# Side-chain replacements in a minibinder for an acylneuraminate cytidylyltransferase

A protein surface that mixes charged and greasy side chains poses a double problem. A binder must cover nonpolar atoms closely enough to displace water, yet leave each polar group with either a partner or access to solvent. Here a 75-residue helical minibinder faces such a surface on an acylneuraminate cytidylyltransferase family protein from Flavobacteriaceae. All structures and binding effects described here are computed, not measured.

Target sequence: MKILGIIPARGGSKGVPGKNVRQFDGKPLLAYAVEAARESSKISKLVVNTEDKEISEVAKNLKCEVIHRNHEMAADNSPVIDAVLQTLNFLKENNNEEYDAVLLLQPTAPLRTGSDIDAAVKLLKSNPEKDAVISMAKVEDHHPARMYSIKEESLICQMPEYETRNRQELPELYIRNGCIYLVRTSVLKKEKTLIPPKKLAYIMESKWSVNVDTEMDAILLNELLKKWKKQKR

Starting binder: SEERRLWREVERRNGRLRVAYDEYLRAARRLQRAQRAGDPERERRARRRYDRARREMMREYSRFKRAVRRFVDYD

Predicted starting complex, target first:
Amino acid sequence: MKILGIIPARGGSKGVPGKNVRQFDGKPLLAYAVEAARESSKISKLVVNTEDKEISEVAKNLKCEVIHRNHEMAADNSPVIDAVLQTLNFLKENNNEEYDAVLLLQPTAPLRTGSDIDAAVKLLKSNPEKDAVISMAKVEDHHPARMYSIKEESLICQMPEYETRNRQELPELYIRNGCIYLVRTSVLKKEKTLIPPKKLAYIMESKWSVNVDTEMDAILLNELLKKWKKQKR
Amino acid sequence: SEERRLWREVERRNGRLRVAYDEYLRAARRLQRAQRAGDPERERRARRRYDRARREMMREYSRFKRAVRRFVDYD
């Protein structure tokens, strides 16, 4: 199985300005995705997709190939799938390179390893009828049964059949943690999605499922990295 | 386990901090709008809300940092 690793890194972060190049334990956030990919023996090619000059320079210092993202794809609301498809097309047209699957490694979910990647690849290879493997974390404290939307000051329960159930009576639920999206290339091109219908879960521990969206997330990541380095061994 | 308990506390404090931070930002925007409008009574009300939200956010931030430290330091 020939796998293209893509690290999508946009420069225009609203929650944490410059987050992809911001230092966490002496390394730019982007470096954690590069490091995890390089620990894996299953990735055929790794690229960073970005429009940003500073991110491009950081990626080059990490010895990682950069595929330039068009400015239209750098808009705040541009779907990451467009950057993935553009990257695949660029590599086919310019290098005559094709891949069986794409591995998306979001730099904002840095706490995964090469072993996590290898396990996800093995899972997809063992299930040829499935379209994707997506990493998941078990929902612990913030269960959807305890969640409400608010419309005109009224509470709207999201899981009415479980609204008053005890914690032990709630179903086990999982949330995408952002660490791994592994999708067959043919499905990406056909369905135009990283979340196709026939998908398997790769379960990861919730304590490592940090997504960097706010300054509070950045603070948490800096502290968690102290423990992460000990346990990664 | 004790590690899982400490992590759940980190998650709980992170959620409370996010709520407090969001209120702080809303109060800050309301204060800015009141200042632009030049209405002294509206500005005084918006400033009181802002000051409360900032204090609450600072308290939750301190609690969050303690919870994270306990989890990280757990052997």

Each trial makes a replacement in the best binder so far, called the reference, and is judged against it. The starting binder is the first reference.

## Trial 1: F64M

How would you characterise the binding outcome of F64M?

Prediction: Impaired binding.

The replacement exchanges a rigid aromatic ring in the binder's second helix for a flexible, unbranched side chain. Neither the starting binder nor the variant can be placed reliably on the target, so no contacts are available to explain the difference. Phe64 stays.

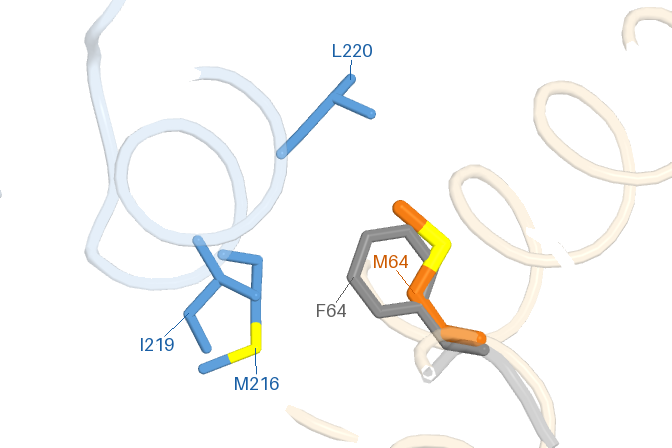
F64M near target Met216, Ile219 and Leu220, with the old side chain gray, the new one orange and target residues blue, as in all the close-ups. Only one of the repeated predictions is pictured each time, with dashes for its possible hydrogen bonds; a bond that most other predictions lack is treated as absent in the text.

## Trial 2: N14H

Is N14H positive, negative or null for affinity?

Prediction: Positive, most likely.

With Asn14 in its first helix, the binder has no dependable placement. His14 rests against target Met216 and forms a hydrogen bond with target Asp217. An imidazole ring offers both a flat face and polar nitrogens, which plausibly suits a spot where a greasy residue adjoins an acidic one. N14H enters the reference.

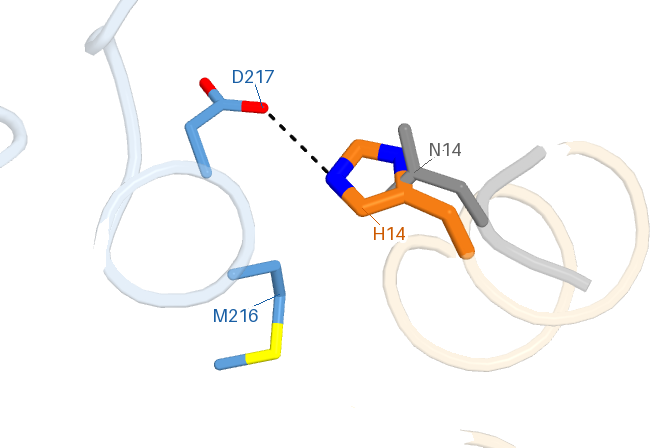
N14H with target Met216 and Asp217.

## Trial 3: K65M

What is the likely effect of K65M?

Prediction: Likely a large gain in binding.

Lys65, in the binder's second helix, makes no persistent contact with the target, whereas Met65 lies against target Glu223. Binder Arg4 and Arg8 also reach target Glu140, while binder Val72 leaves target Lys226.

Lysine might seem the natural neighbour for glutamate, but opposite charges need suitable geometry to pair. Methionine may do better by covering the hydrocarbon part of Glu223 without bringing a charge that needs solvating. K65M is carried forward.

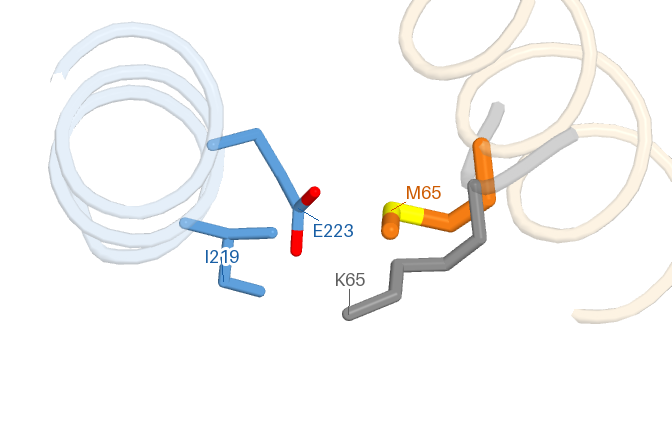
K65M with target Ile219 and Glu223.

## Trial 4: Y74A

Does the Y74A variant represent an improvement in binding?

Prediction: No, a regression.

Tyr74 sits in the binder's terminal loop, where its backbone forms a hydrogen bond with target Lys227. Ala74 keeps that bond. The losses appear in the second helix, where binder Val68 parts from target Leu220 and binder Val72 from target Glu223. The tyrosine ring may therefore help indirectly, by positioning the end of that helix. Tyr74 is retained.

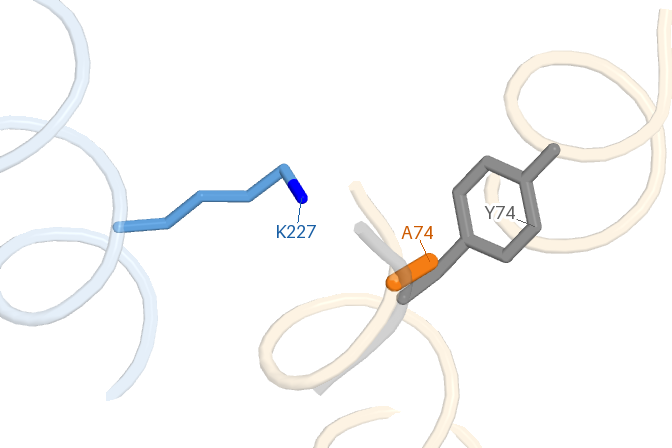
Y74A with target Lys227.

## Trial 5: L17A

Is the L17A variant worth synthesizing if the goal is tighter binding?

Prediction: Yes, likely worth it.

Leu17, in the binder's first helix, contacts target Met216, and the much smaller Ala17 still does. Binder His14 now reaches target Leu220, and binder Tyr21 reaches target Glu215. Against this, binder Val68 loses Leu220, and binder Arg4 comes near the like charge of target Lys138. One reading is that removing bulk lets the first helix settle more snugly around Met216. L17A joins the reference.

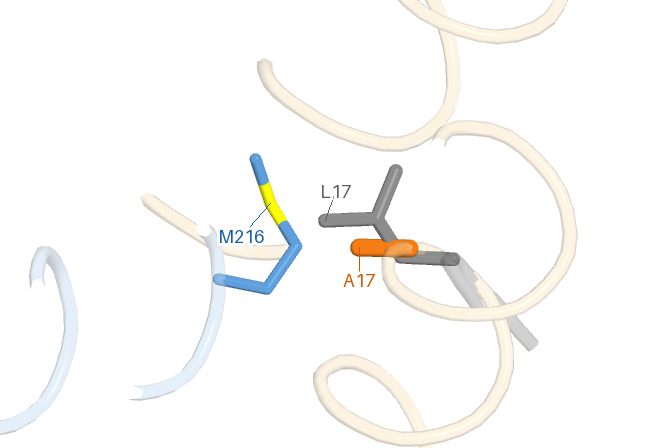
L17A with target Met216.

## Trial 6: F64Y

How would you characterise the binding outcome of F64Y?

Prediction: Severely impaired binding.

In the present reference, binder Phe64 lies against target Met216 and Leu220. Tyr64 keeps the Met216 contact and forms a hydrogen bond with that residue's backbone, but gives up Leu220.

The surrounding interface rearranges. Binder Trp7 and Val68 gain contact with Leu220, and binder Met65 with target Ile219. Meanwhile binder His14 loses Leu220, binder Arg4 loses a salt bridge to target Glu140, and Trp7 loses its hydrogen bond to target Ser206. Fitting a hydroxyl into this nonpolar patch probably costs more than the new bond repays. The reference keeps Phe64.

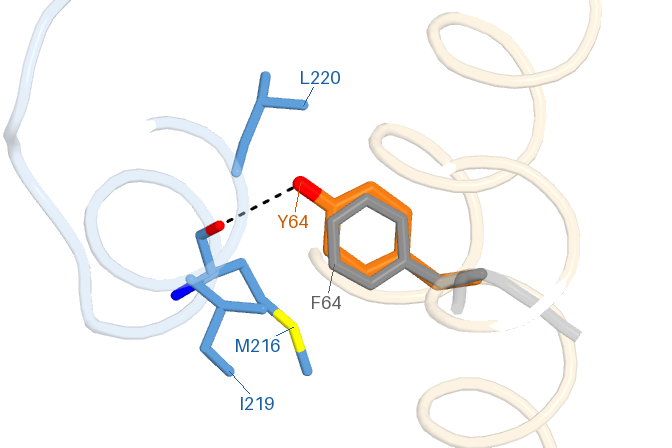
F64Y with target Met216, Ile219 and Leu220.

## Trial 7: R18S

Is R18S positive, negative or null for affinity?

Prediction: Null, most likely.

Arg18, in the binder's first helix, leans on target Met216 and forms a salt bridge with target Asp217. Ser18 only grazes Met216, and the hydrogen bond from binder Trp7 to target Ser206 also disappears. These interactions seem to contribute little overall, perhaps because water competes well for such polar groups. With nothing gained, Arg18 remains.

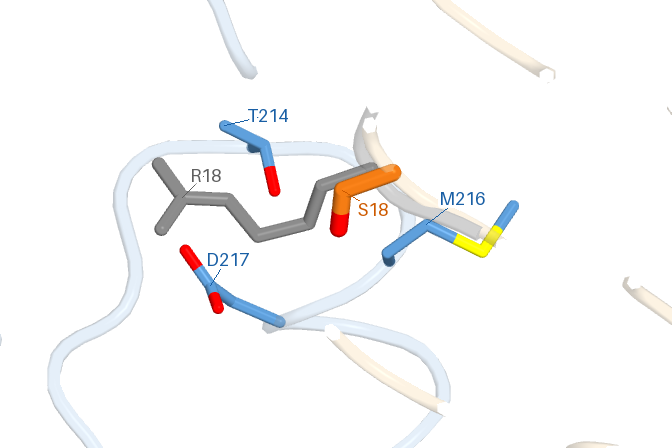
R18S with target Thr214, Met216 and Asp217.

## Trial 8: Y21H

What is the likely effect of Y21H?

Prediction: Likely a loss in binding.

Tyr21, further along the binder's first helix, covers target Glu215 and Met216. The smaller His21 reaches only Met216. Binder Arg18 gains contact with target Thr214 and loses its salt bridge to Asp217, although R18S suggests that this bridge is dispensable. A more plausible cause is that histidine loses the Glu215 contact without forming new bonds of its own. Tyr21 stays.

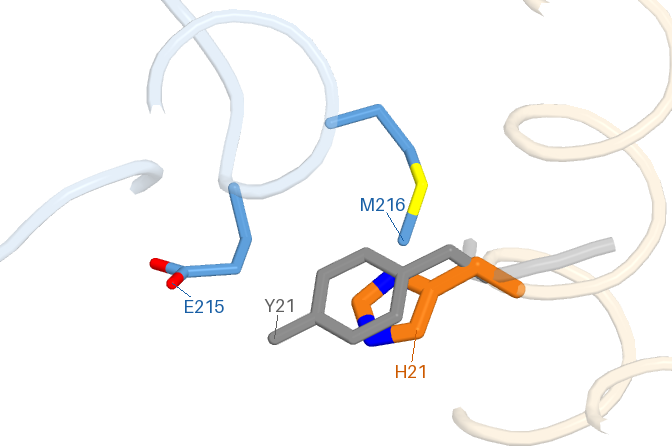
Y21H with target Glu215 and Met216.

## Trial 9: R12F

Does the R12F variant represent an improvement in binding?

Prediction: No; binding is neither better nor worse.

Arg12, in the binder's first helix, only brushes Asp141 in a target loop, and Phe12 does the same. The position appears too peripheral for either a charge or a ring to matter. The bond between binder Trp7 and target Ser206 again drops out at no evident cost. The reference is unchanged.

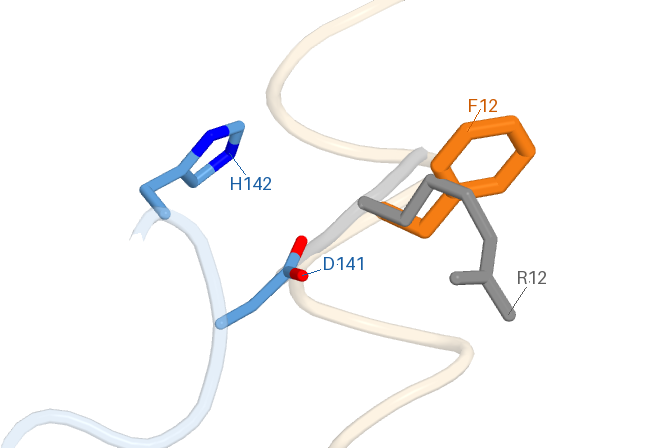
R12F with target Asp141 and His142.

## Trial 10: F64M

Is F64M, made in the present reference, worth synthesizing for tighter binding?

Prediction: Yes, it is likely worth making.

Binder Phe64 contacts target Met216 and Leu220, whereas Met64 lies against target Ile219. Binder Val68 regains Leu220, binder Val72 moves from target Glu223 to Lys227, and binder Arg18 shifts its packing from Met216 to Asp217. A flexible nonpolar chain may let the second helix seat better than a ring does.

The same replacement is unfavourable in the starting binder, which lacks N14H, K65M and L17A. Its benefit thus seems to depend on the surrounding interface, though the trials do not show which of those changes matters. F64M is now adopted.

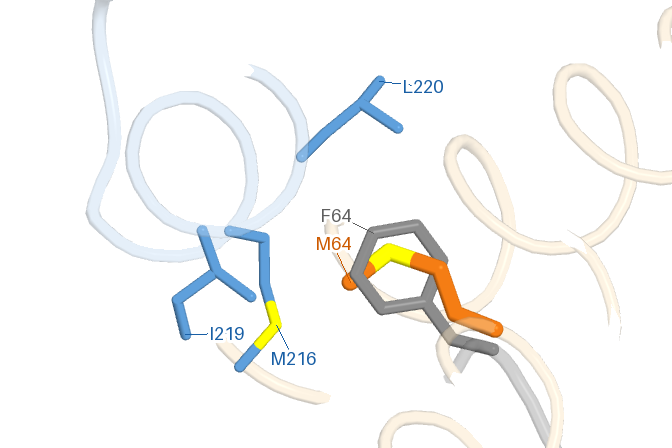
F64M with target Met216, Ile219 and Leu220.

## Trial 11: Y61R

How would you characterise the binding outcome of Y61R?

Prediction: Essentially unchanged binding.

Tyr61, in the binder's second helix, rests on target Met216 and Ile219. Arg61 touches the same residues, and binder Val68 adds a contact with target Leu224. Arginine's hydrocarbon stem can probably stand in for the ring while its charged tip stays hydrated. Tyr61 is kept.

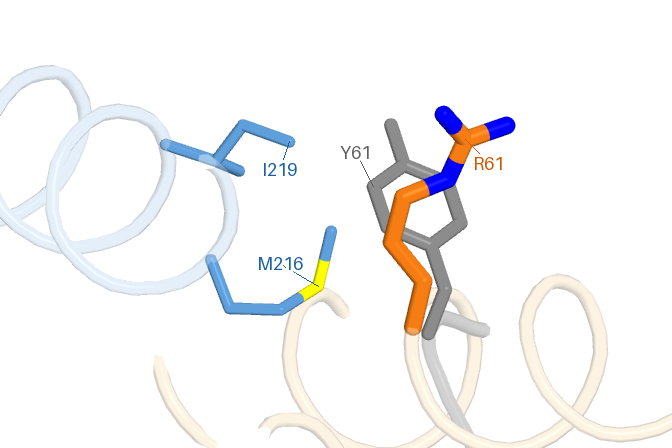
Y61R with target Met216 and Ile219.

## Trial 12: V68F

Is V68F positive, negative or null for affinity?

Prediction: Strongly negative, most likely.

Val68, in the binder's second helix, fits against target Leu220 and Glu223. Phe68 keeps these contacts and adds target Ile219, while binder Met64 gains target Met216. However, binder Phe71 loses target Leu224, binder Val72 loses target Lys227, and the salt bridge from binder Glu3 to Lys227 breaks. The ring seems to act as a wedge, gaining local contact while prying away the binder's two ends. Val68 remains.

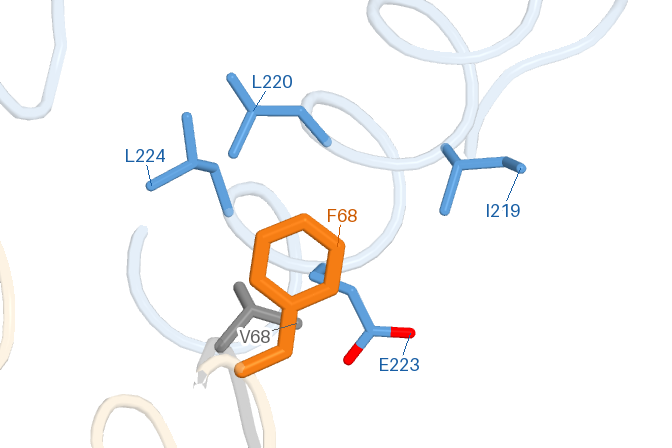
V68F with target Ile219, Leu220, Glu223 and Leu224.

## Trial 13: F71P

What is the likely effect of F71P?

Prediction: Likely a large loss in binding.

Phe71, late in the binder's second helix, nestles among target Lys207, Leu224 and Lys227, and its backbone forms a hydrogen bond with Lys227. With Pro71, the binder no longer has a reliable placement. Proline removes the aromatic surface and also lacks the amide hydrogen that a regular helix needs. Either could explain the result, and this trial cannot separate them. Phe71 is retained.

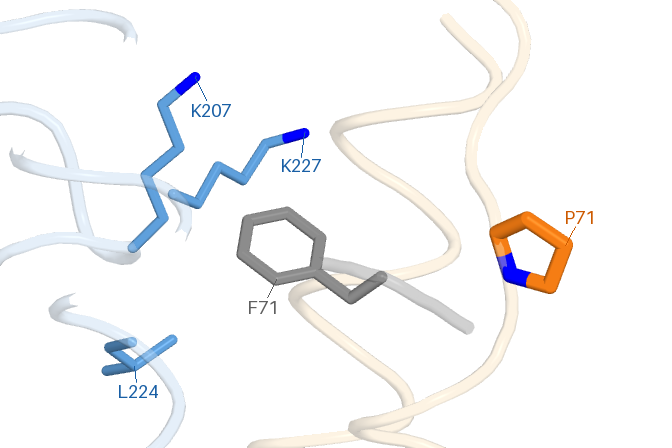
F71P, with the variant superimposed on the reference's pose beside target Lys207, Leu224 and Lys227.

## Trial 14: R8Y

Does the R8Y variant represent an improvement in binding?

Prediction: No; binding stays about the same.

In the present reference, Arg8 of the binder's first helix has no lasting contact with the target. Tyr8 merely skims target Asp141. Like position 12, this position seems to offer little surface for a ring to bury. Arg8 stays.

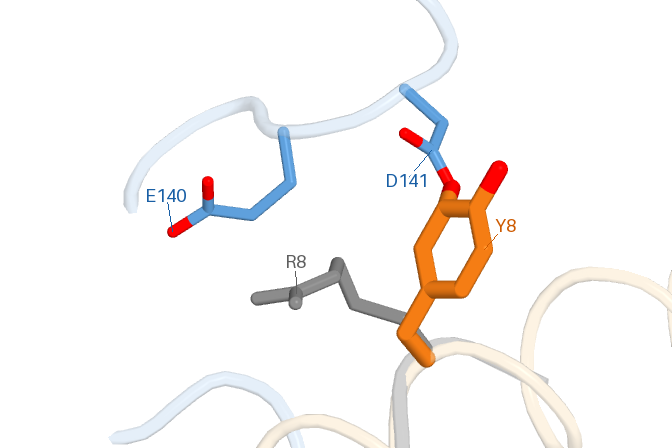
R8Y with target Glu140 and Asp141.

## Trial 15: Y21E

Is the Y21E variant worth synthesizing if the goal is tighter binding?

Prediction: Probably not; binding looks unchanged.

Binder Tyr21 lies against target Glu215 and Met216. Glu21 instead contacts target Thr214 and Met216, forming hydrogen bonds with Thr214 and the backbone of Glu215 and Met216. Binder Met57 also gains contact with Met216.

Backbone amides at the start of a helix, as here, are good partners for a carboxylate. These bonds plausibly compensate for the missing ring, something histidine does not achieve. The trade is even, so Tyr21 remains.

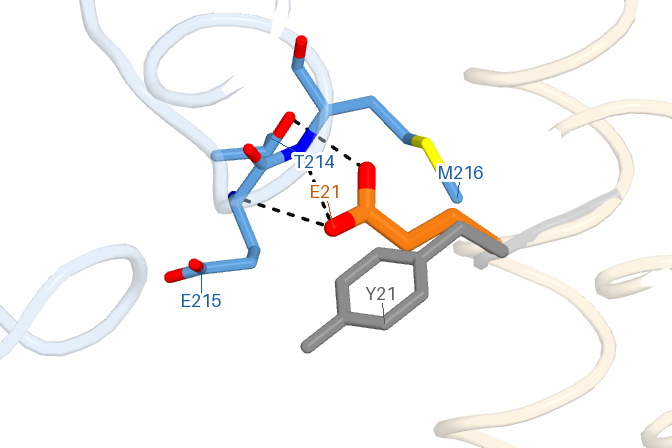
Y21E with target Thr214, Glu215 and Met216.

## The resulting binder

The best design combines N14H, L17A, F64M and K65M. It is predicted to bind far better than the starting binder, and its interface is modelled with confidence.

Final binder: SEERRLWREVERRHGRARVAYDEYLRAARRLQRAQRAGDPERERRARRRYDRARREMMREYSRMMRAVRRFVDYD

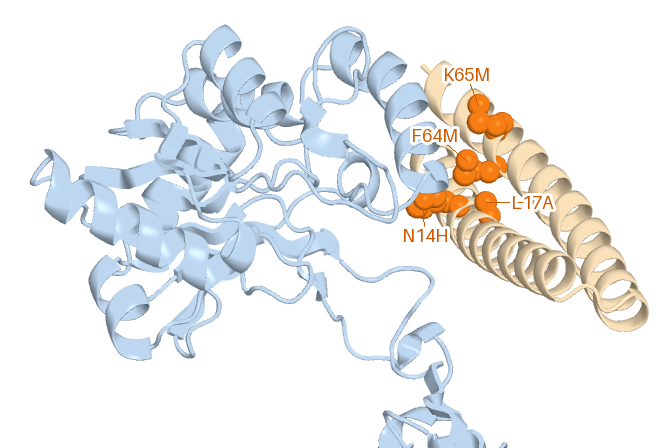
The final complex, with the target pale blue, the binder pale orange and side chains that differ from the start shown as orange spheres.

## What this target wants from a binder

The predictions favor close coverage of the target helix bearing Met216, Ile219, Leu220 and Leu224. On the binder's first helix, they favor histidine at 14 to pair with target Asp217 and a small residue at 17 beside Met216. Position 21 accepts either tyrosine for packing or glutamate for hydrogen bonding.

On the second helix, they favor methionine at 65 against target Glu223, compact valine at 68 and, once the other replacements are present, methionine at 64 against Ile219. Binder Phe71 and Trp7 cover target Lys207 and Leu224, although Trp7 itself is untested, and Tyr74 appears to support the helix end. Binder positions 8, 12, 18 and 61 tolerate the alternatives tried.

The predictions disfavor histidine at 21, a hydroxyl-bearing ring at 64, a bulky ring at 68, proline at 71 and alanine at 74. Across this site, they reward side chains that let both helices fit together against the target more than those that add a local contact at their neighbours' expense.